The target is subunit TFB5 of the general transcription and DNA repair factor IIH, from Microstromatales incertae sedis: MRAIRSTLLTCDAALKQLLLSLEESRPNNARFVIEDLDETHLLVDSSMVDEIRSLLQEELDKNSWSLQEGA

The starting binder is a nanobody: QVQLVESGGGSVQAGGSLRLSCAASGNISSIYVLGWFRQAPGKEREGVAALIRSSRTPYYADSVKGRFTVSLDNAKNTVYLQMNSLKPEDTALYYCAAGIILLDGKVLKEESYDYWGQGTQVTVSA

Co-folded model of the target and the binder:
């Protein structure tokens, strides 16, 4: 039942908010956040780490300004 | 898109010093961790040193502690590796790397790094 391996991610606060926003748009079976710990730390499903990296890279490549306060 | 360009490699005799530079460009505002890795012929690439961009907190592999210093010039977006007291076993291709997220316990592991340079050769002769 509780066999989910978890991994602690650390990143800057703006990137964490981007990641949470990306997760909100996913169906429940594709979600990866186990626990939102503080402004720079997330506990995530270890099996999803590669997908999380891909999601971030794709989003940041589309929006090369994305961590700048928008217009 | 982050581009990393290493420079400063070369040949030195044991006991010598070299300073590697890694210039970062592109969408660098998202970079959380900057690292140096090395790969000797026939060996796996290993983490050497890393630095948390915001806090400037450094991390070192045990094999280089006290000899290597990682630092960041934020104005130039350039990370440095000062290598002192070089030994023949430090001979390797040295890579600069940058990561958007840091995985716990893996600051010197490739899994925390998303962008890589092409490497710069360091050769230390006896």

The site spans the target's strand from Thr7 to Thr10, loop residues Cys11 and Asp12, and helical residues including Leu15, Val49, Arg53, Leu56, Gln57 and Leu60. The nanobody, numbered sequentially rather than by an antibody scheme, meets it mainly through CDR3, pairing backbone to backbone with the strand. Nothing here is measured: all structures and effects on binding are computed.

Each variant is compared with the template, the best design so far. Mutations are always in the binder, and the residues they contact are the target's.

We begin with Y32E, I100T and L102Y. Tyr32, in CDR1, rests on Thr10 and Cys11. In CDR3, Ile100 lies against Leu15 and Leu60, and Leu102 forms a backbone hydrogen bond with Thr10. This variant is predicted to be a far worse binder than the template. It has no reliable pose. Making two packing residues smaller and more polar may contribute, but the three mutations cannot be separated.

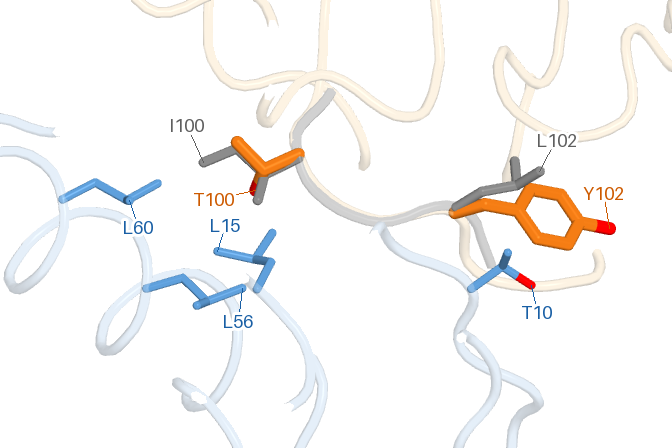
I100T and L102Y near Thr10, Leu15, Leu56 and Leu60, with old side chains in gray, new ones in orange and target residues in blue. In every panel, a dashed line is a polar contact in that particular model; the text counts only contacts that most of the models share.

Next come I101L, L102F and D114Y, all in CDR3. Ile101 contacts Leu9 and Cys11, Leu102 pairs with Thr10, and Asp114 makes a salt bridge to Arg53 and a hydrogen bond to Gln57. In short, predicted binding is much worse. The complex cannot be placed with confidence. Tyrosine lacks the charge for a salt bridge, though any of the three could be responsible.

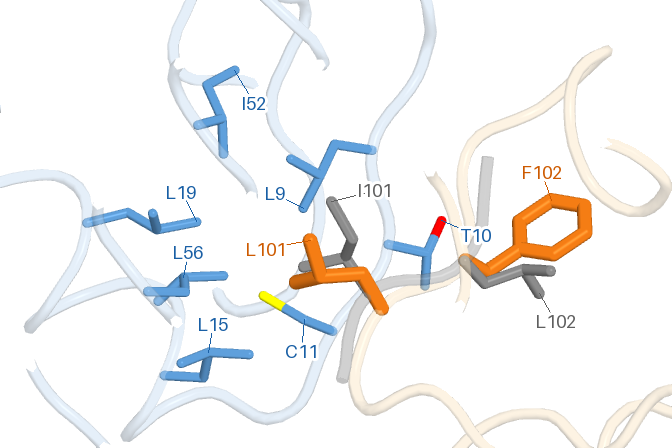
I101L and L102F beside target Leu9, Thr10, Cys11 and Leu15.

N27E and S29G alter CDR1, where Asn27 grazes Leu60 and Ser29 grazes Asp12, while L102K replaces the partner of Thr10. The binding outlook is likely very negative. No dependable pose emerges. Since the CDR1 contacts are so light, the lysine is a plausible but unproven cause.

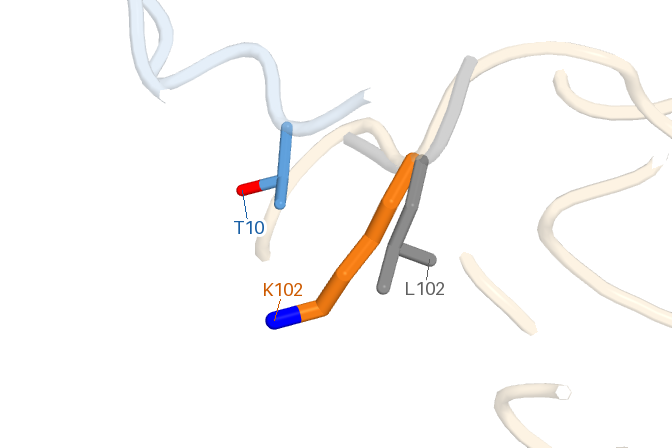
L102K next to target Thr10.

I100M and I101N change adjacent isoleucines, one against Leu15 and Leu60, the other against Leu9 and Cys11. With both introduced, the predicted verdict is severe impairment. The binding position becomes uncertain, perhaps because asparagine brings a polar amide to a hydrophobic surface.

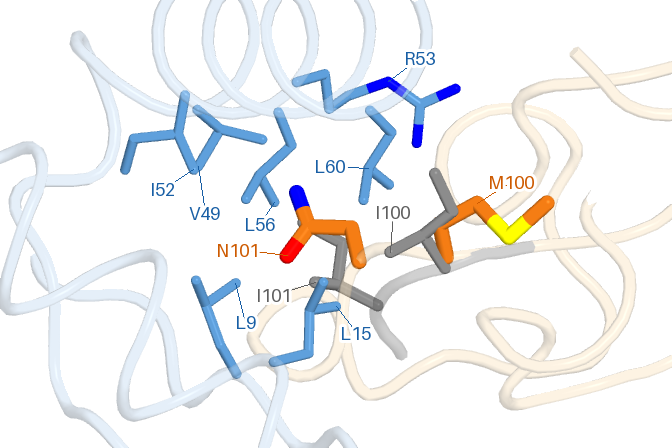
I100M and I101N laid onto the template's pose, near target Leu9, Leu15, Leu56 and Leu60.

Now take L102F alone, at the residue whose backbone bonds to Thr10. The variant is expected to bind far more weakly than the template, and it yields no trustworthy pose. A backbone contact evidently does not leave the side chain free to vary. The ring may be too bulky, and it could by itself account for the earlier result with I101L and D114Y.

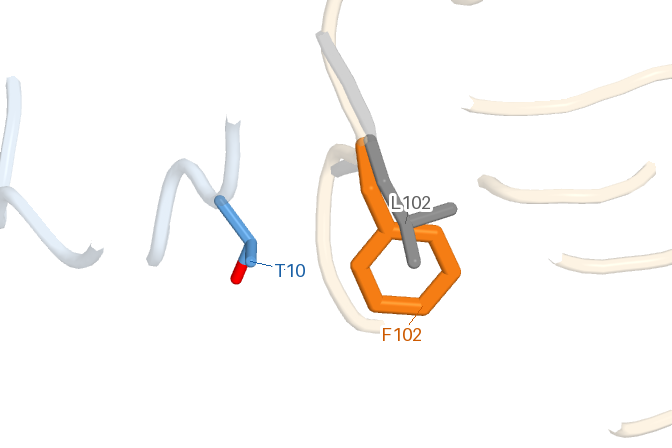
L102F beside target Thr10.

L102T puts a small polar residue in the same place opposite Thr10. In a word, the prediction is worse. The backbone bond survives, but Asp114 loses its hydrogen bond to Gln57. Threonine suits strands, yet may offer too little nonpolar surface to replace leucine.

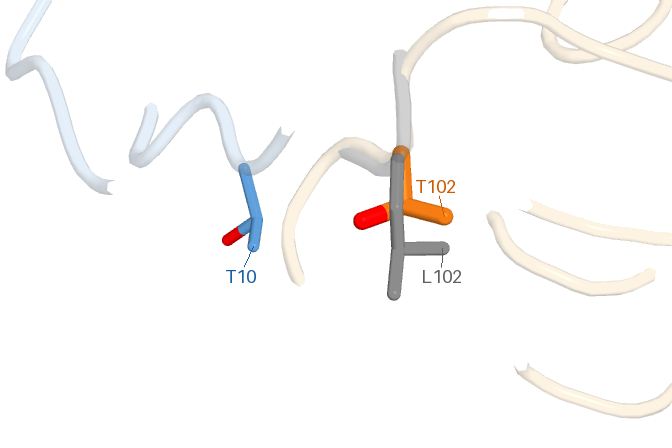
L102T and the target's Thr10.

One position along, L103Y replaces a leucine that sits on Thr7 and Val49. The binding outlook is likely strongly positive. Tyr103 keeps both contacts, adds packing on Leu9 and Arg53, and hydrogen-bonds to Arg53. Ile101 gains Leu15 and Leu56, and Asp104 gains Thr7, although the Asp114 bond to Gln57 disappears. A broad ring with a polar tip probably suits this partly hydrophobic, partly charged space between strand and helix. This variant becomes the template.

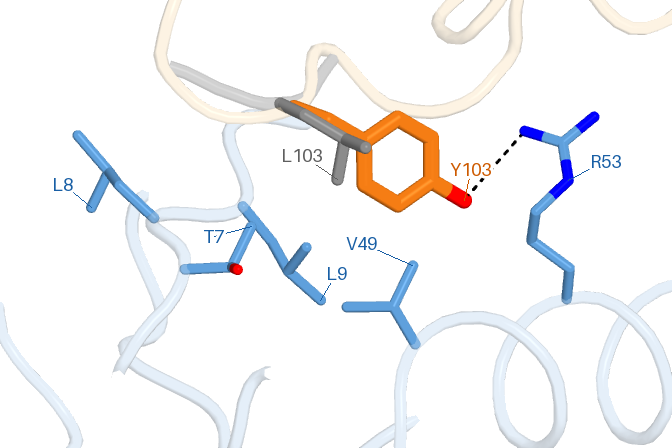
L103Y among target Thr7, Leu9, Val49 and Arg53.

G99A and D114E change CDR3 residues that have no stable target contact in this template. If they are introduced, the model's verdict is impairment. Ala99 still makes no steady contact and Glu114 only brushes Arg53, so the contacts do not explain the loss.

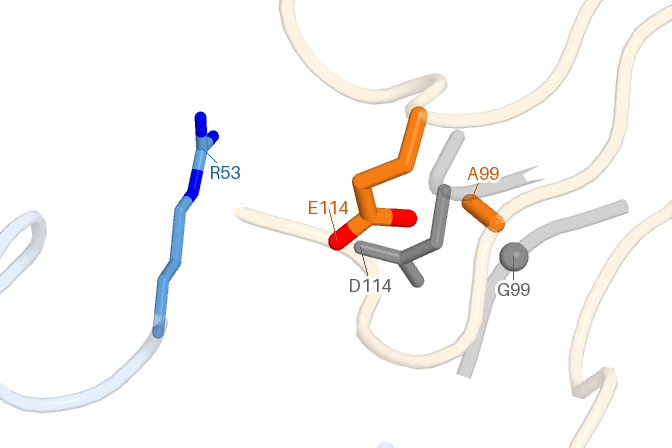
G99A and D114E, with target Arg53.

I101F enlarges a side chain now nestled against Leu9, Leu15 and Leu56. The variant is predicted to be a much poorer binder than the template. Phe101 retains Leu9 and Leu56 and reaches Cys11 and Ile52, but neither it nor Ile100 packs on Leu15 any longer. Hydrophobicity alone seems insufficient here, and the ring may disturb its neighbor's fit.

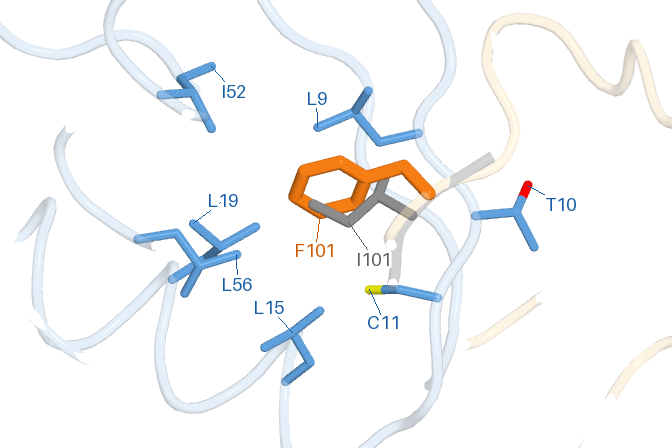
I101F among target Leu9, Cys11, Leu15, Ile52 and Leu56.

Consider N27Q, L102V and D104Q. Asn27 has no persistent contact, Leu102 pairs with Thr10, and Asp104 packs on Thr7 while bonding to the Leu8 backbone through both its backbone and side chain. In a word, the predicted effect is neutral. Gln27 reaches Ser64 and the Leu60 backbone, Val102 maintains the pairing, and Gln104 preserves the old contacts while adding a bond to the Ser6 backbone. Valine and glutamine appear tolerable along the strand, but extra contacts need not bring a gain. The template stays.

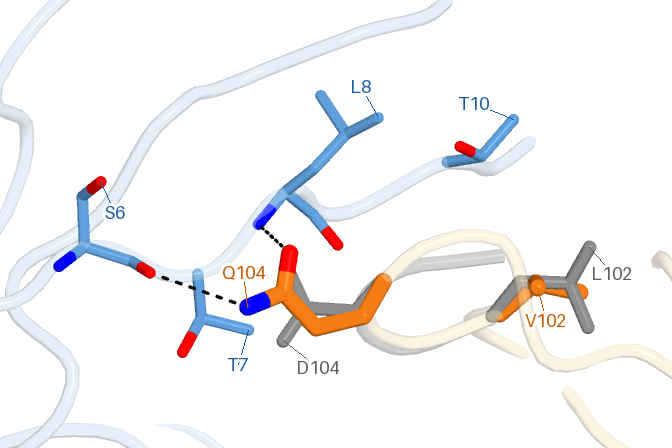
L102V and D104Q along target Ser6, Thr7, Leu8 and Thr10.

N27D, Y32F and Y113R follow. Of the old residues, only Tyr32 touches the target consistently, at Thr10 and Cys11. The outlook for binding is likely very unfavorable, and no convincing pose is found. The missing hydroxyl could matter, as could a new positive charge near the target's Arg53.

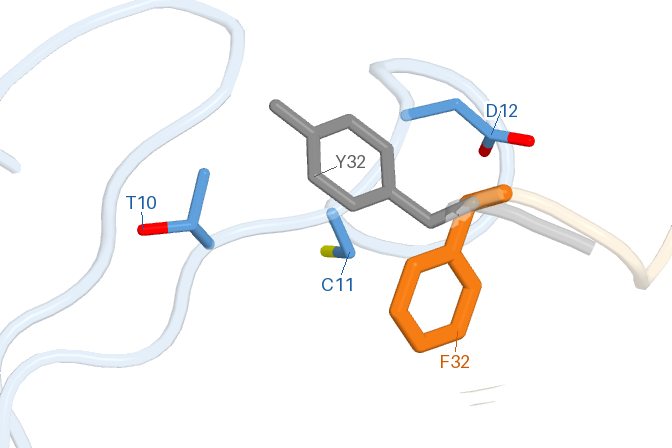
Y32F laid onto the template's pose beside target Thr10, Cys11 and Asp12.

I101T and Y113L replace the isoleucine on Leu9, Leu15 and Leu56 and a tyrosine with no steady contact. The computed verdict is a large impairment. The pose is unresolved. Threonine keeps isoleucine's branching but is smaller and polar, probably a poor match for three leucines, though Y113L may contribute.

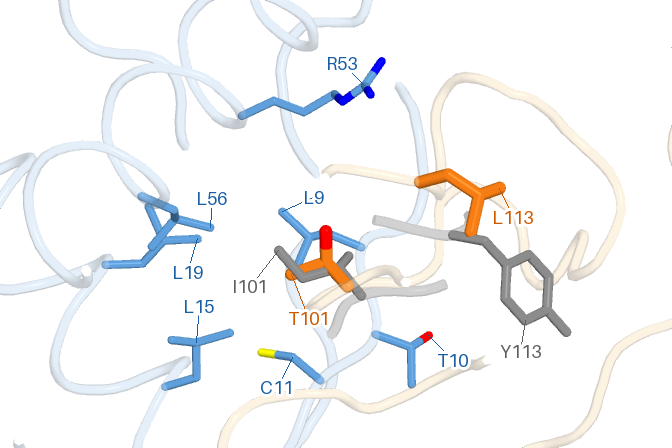
I101T and Y113L, with target Leu9, Leu15, Arg53 and Leu56.

D104I removes the aspartate that lies on Thr7 and bonds to the Leu8 backbone. This variant is modelled as a far worse binder than the template, with no secure pose. Unlike aspartate or glutamine, isoleucine cannot hydrogen-bond through its side chain, which this strand edge may require.

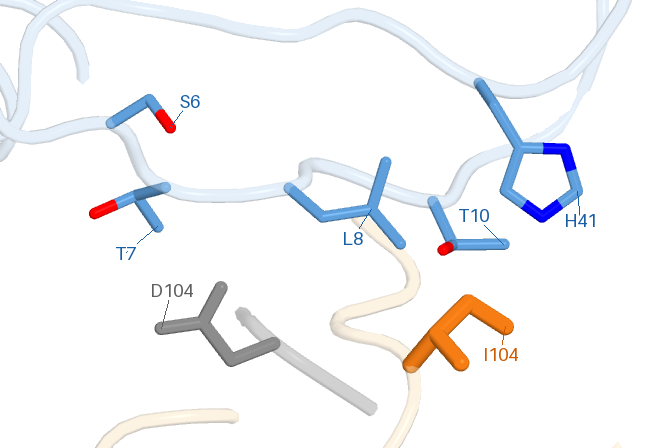
D104I laid onto the template's pose near target Ser6, Thr7, Leu8 and Thr10.

L102N and D104P change the partners of Thr10 and Leu8, and D114G changes a residue without a lasting contact. Summed up, predicted binding is far worse. No pose is well supported. Proline lacks a backbone NH and could disrupt the strand pairing, although its effect is not isolated.

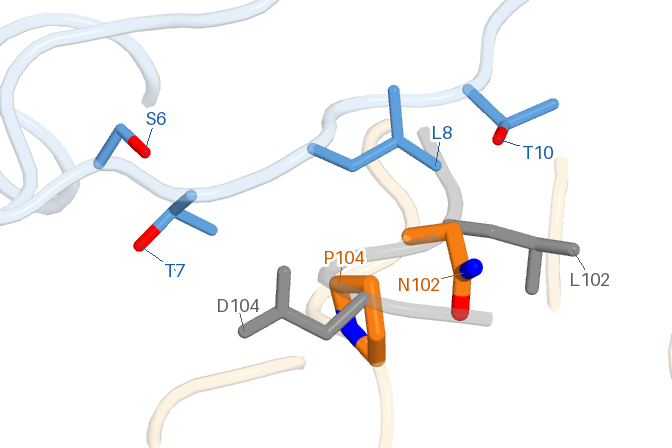
L102N and D104P opposite target Thr7, Leu8 and Thr10.

S29N and D114K act at the margins, where Ser29 skims Asp12 and Asp114 has no firm partner. The binding outlook is likely negative. Asn29 skims Asp12 as before, and Lys114 forms a hydrogen bond to Gln57. A positive charge near Arg53 might outweigh that bond, but glutamate here also accompanied a loss, so charge is at best a partial explanation.

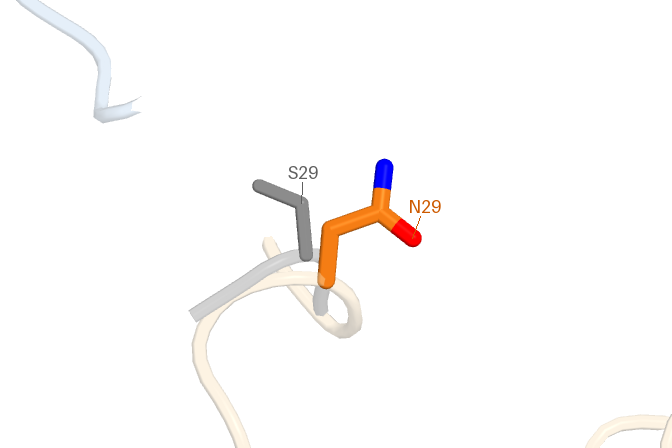
S29N, with no target residue close enough to be drawn.

Now combine Y32I, L102F and Y113D. Tyr32 covers Thr10 and Cys11, Leu102 pairs with Thr10, and Tyr113 makes no regular contact. The predicted verdict is heavy impairment, without a credible pose. L102F did as much alone in the starting design, so we learn little about the other two.

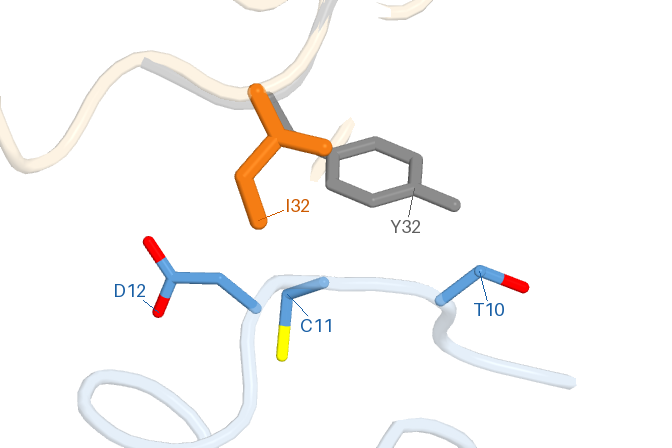
Y32I laid onto the template's pose near target Thr10, Cys11 and Asp12.

D104N, G105D and S112T all fall in CDR3. Asp104 engages Thr7 and Leu8, while Gly105 and Ser112 have no stable contacts. The variant is predicted to be a better binder than the template. Asn104 preserves the aspartate's contacts, Asp105 adds a hydrogen bond to Thr10, and Thr112 lightly touches Arg53. Position 104 thus seems to need polarity rather than charge. The new bond may help, but credit belongs to the set, and all three are carried forward.

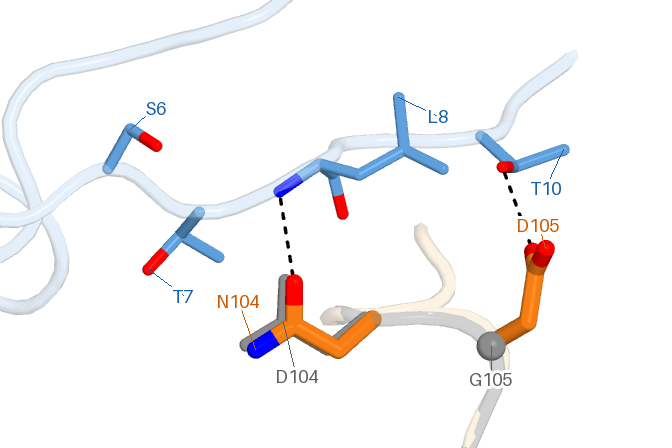
D104N and G105D along target Ser6, Thr7, Leu8 and Thr10.

L102F is next paired with Y115Q. Leu102 now packs on Thr10 as well as bonding to it, and Tyr115, in CDR3, just reaches Gln57. In brief, the prediction is much worse. The pose is again unreliable, consistent with a ring fitting badly at 102, and any effect of Y115Q is obscured.

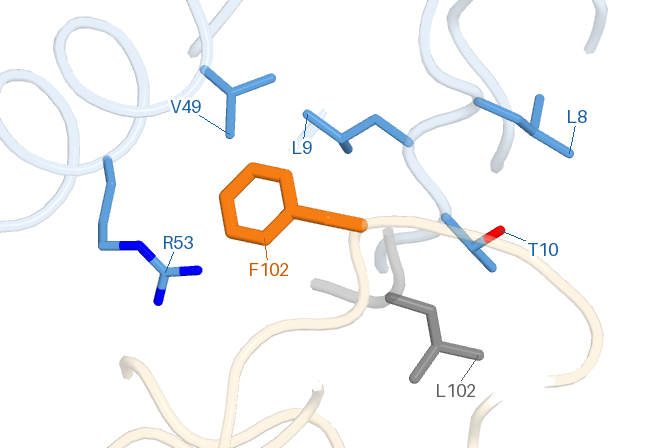
L102F near target Leu8, Leu9, Thr10, Val49 and Arg53.

I100L and E111S replace an isoleucine resting on Leu15 and a CDR3 glutamate whose backbone bonds to Arg53. The binding outlook is likely positive. Leu100 packs on Leu56 instead, and Ser111 keeps the backbone bond. Leucine's shape may fit the helix better, and the glutamate side chain seems dispensable, but neither mutation is tested alone. Both are kept.

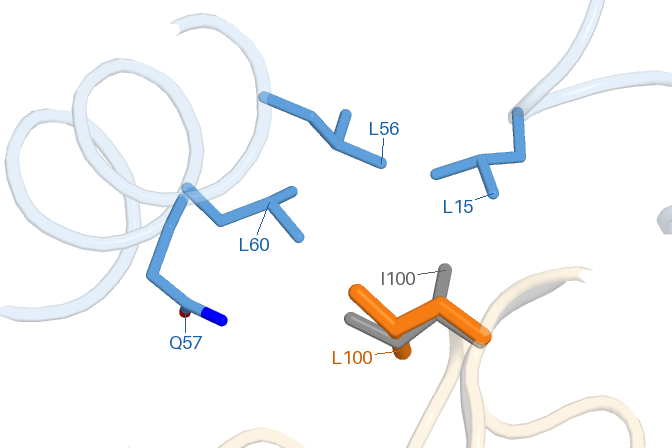
I100L among target Leu15, Leu56, Gln57 and Leu60.

This variant is the best overall, carrying I100L, L103Y, D104N, G105D, E111S and S112T. Its modelled interface is confident, and it is predicted to bind far better than the start. Its sequence is: QVQLVESGGGSVQAGGSLRLSCAASGNISSIYVLGWFRQAPGKEREGVAALIRSSRTPYYADSVKGRFTVSLDNAKNTVYLQMNSLKPEDTALYYCAAGLILYNDKVLKESTYDYWGQGTQVTVSA

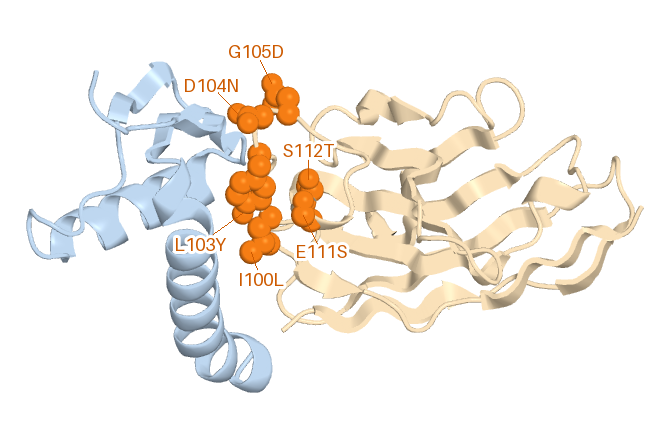
The final complex, with the target pale blue, the binder pale orange and side chains that differ from the start as orange spheres.

For this target, the predictions favor an interface carried by binder positions 100 to 105. Leu100 and Ile101 supply aliphatic side chains to the target's patch of Leu9, Leu15 and Leu56. Position 102 pairs with Thr10 and prefers leucine, with valine apparently tolerated. Tyrosine at 103, spanning the strand, Val49 and Arg53, gives the one gain traceable to a single mutation. Position 104 suits a polar side chain able to bond to the Leu8 backbone, and Asp105 offers a bond to Thr10.

Around this core, the final model has Tyr32 on Thr10, Cys11 and Asp12, the Ser111 backbone and an Asp114 salt bridge holding Arg53, and Tyr115 bonded to Gln57. The predictions argue against phenylalanine at 101 or 102, threonine at 102 and isoleucine at 104. On weaker evidence from combined mutations, they also discourage polar residues at 101, proline at 104, and replacing Tyr32, Tyr113 or Asp114.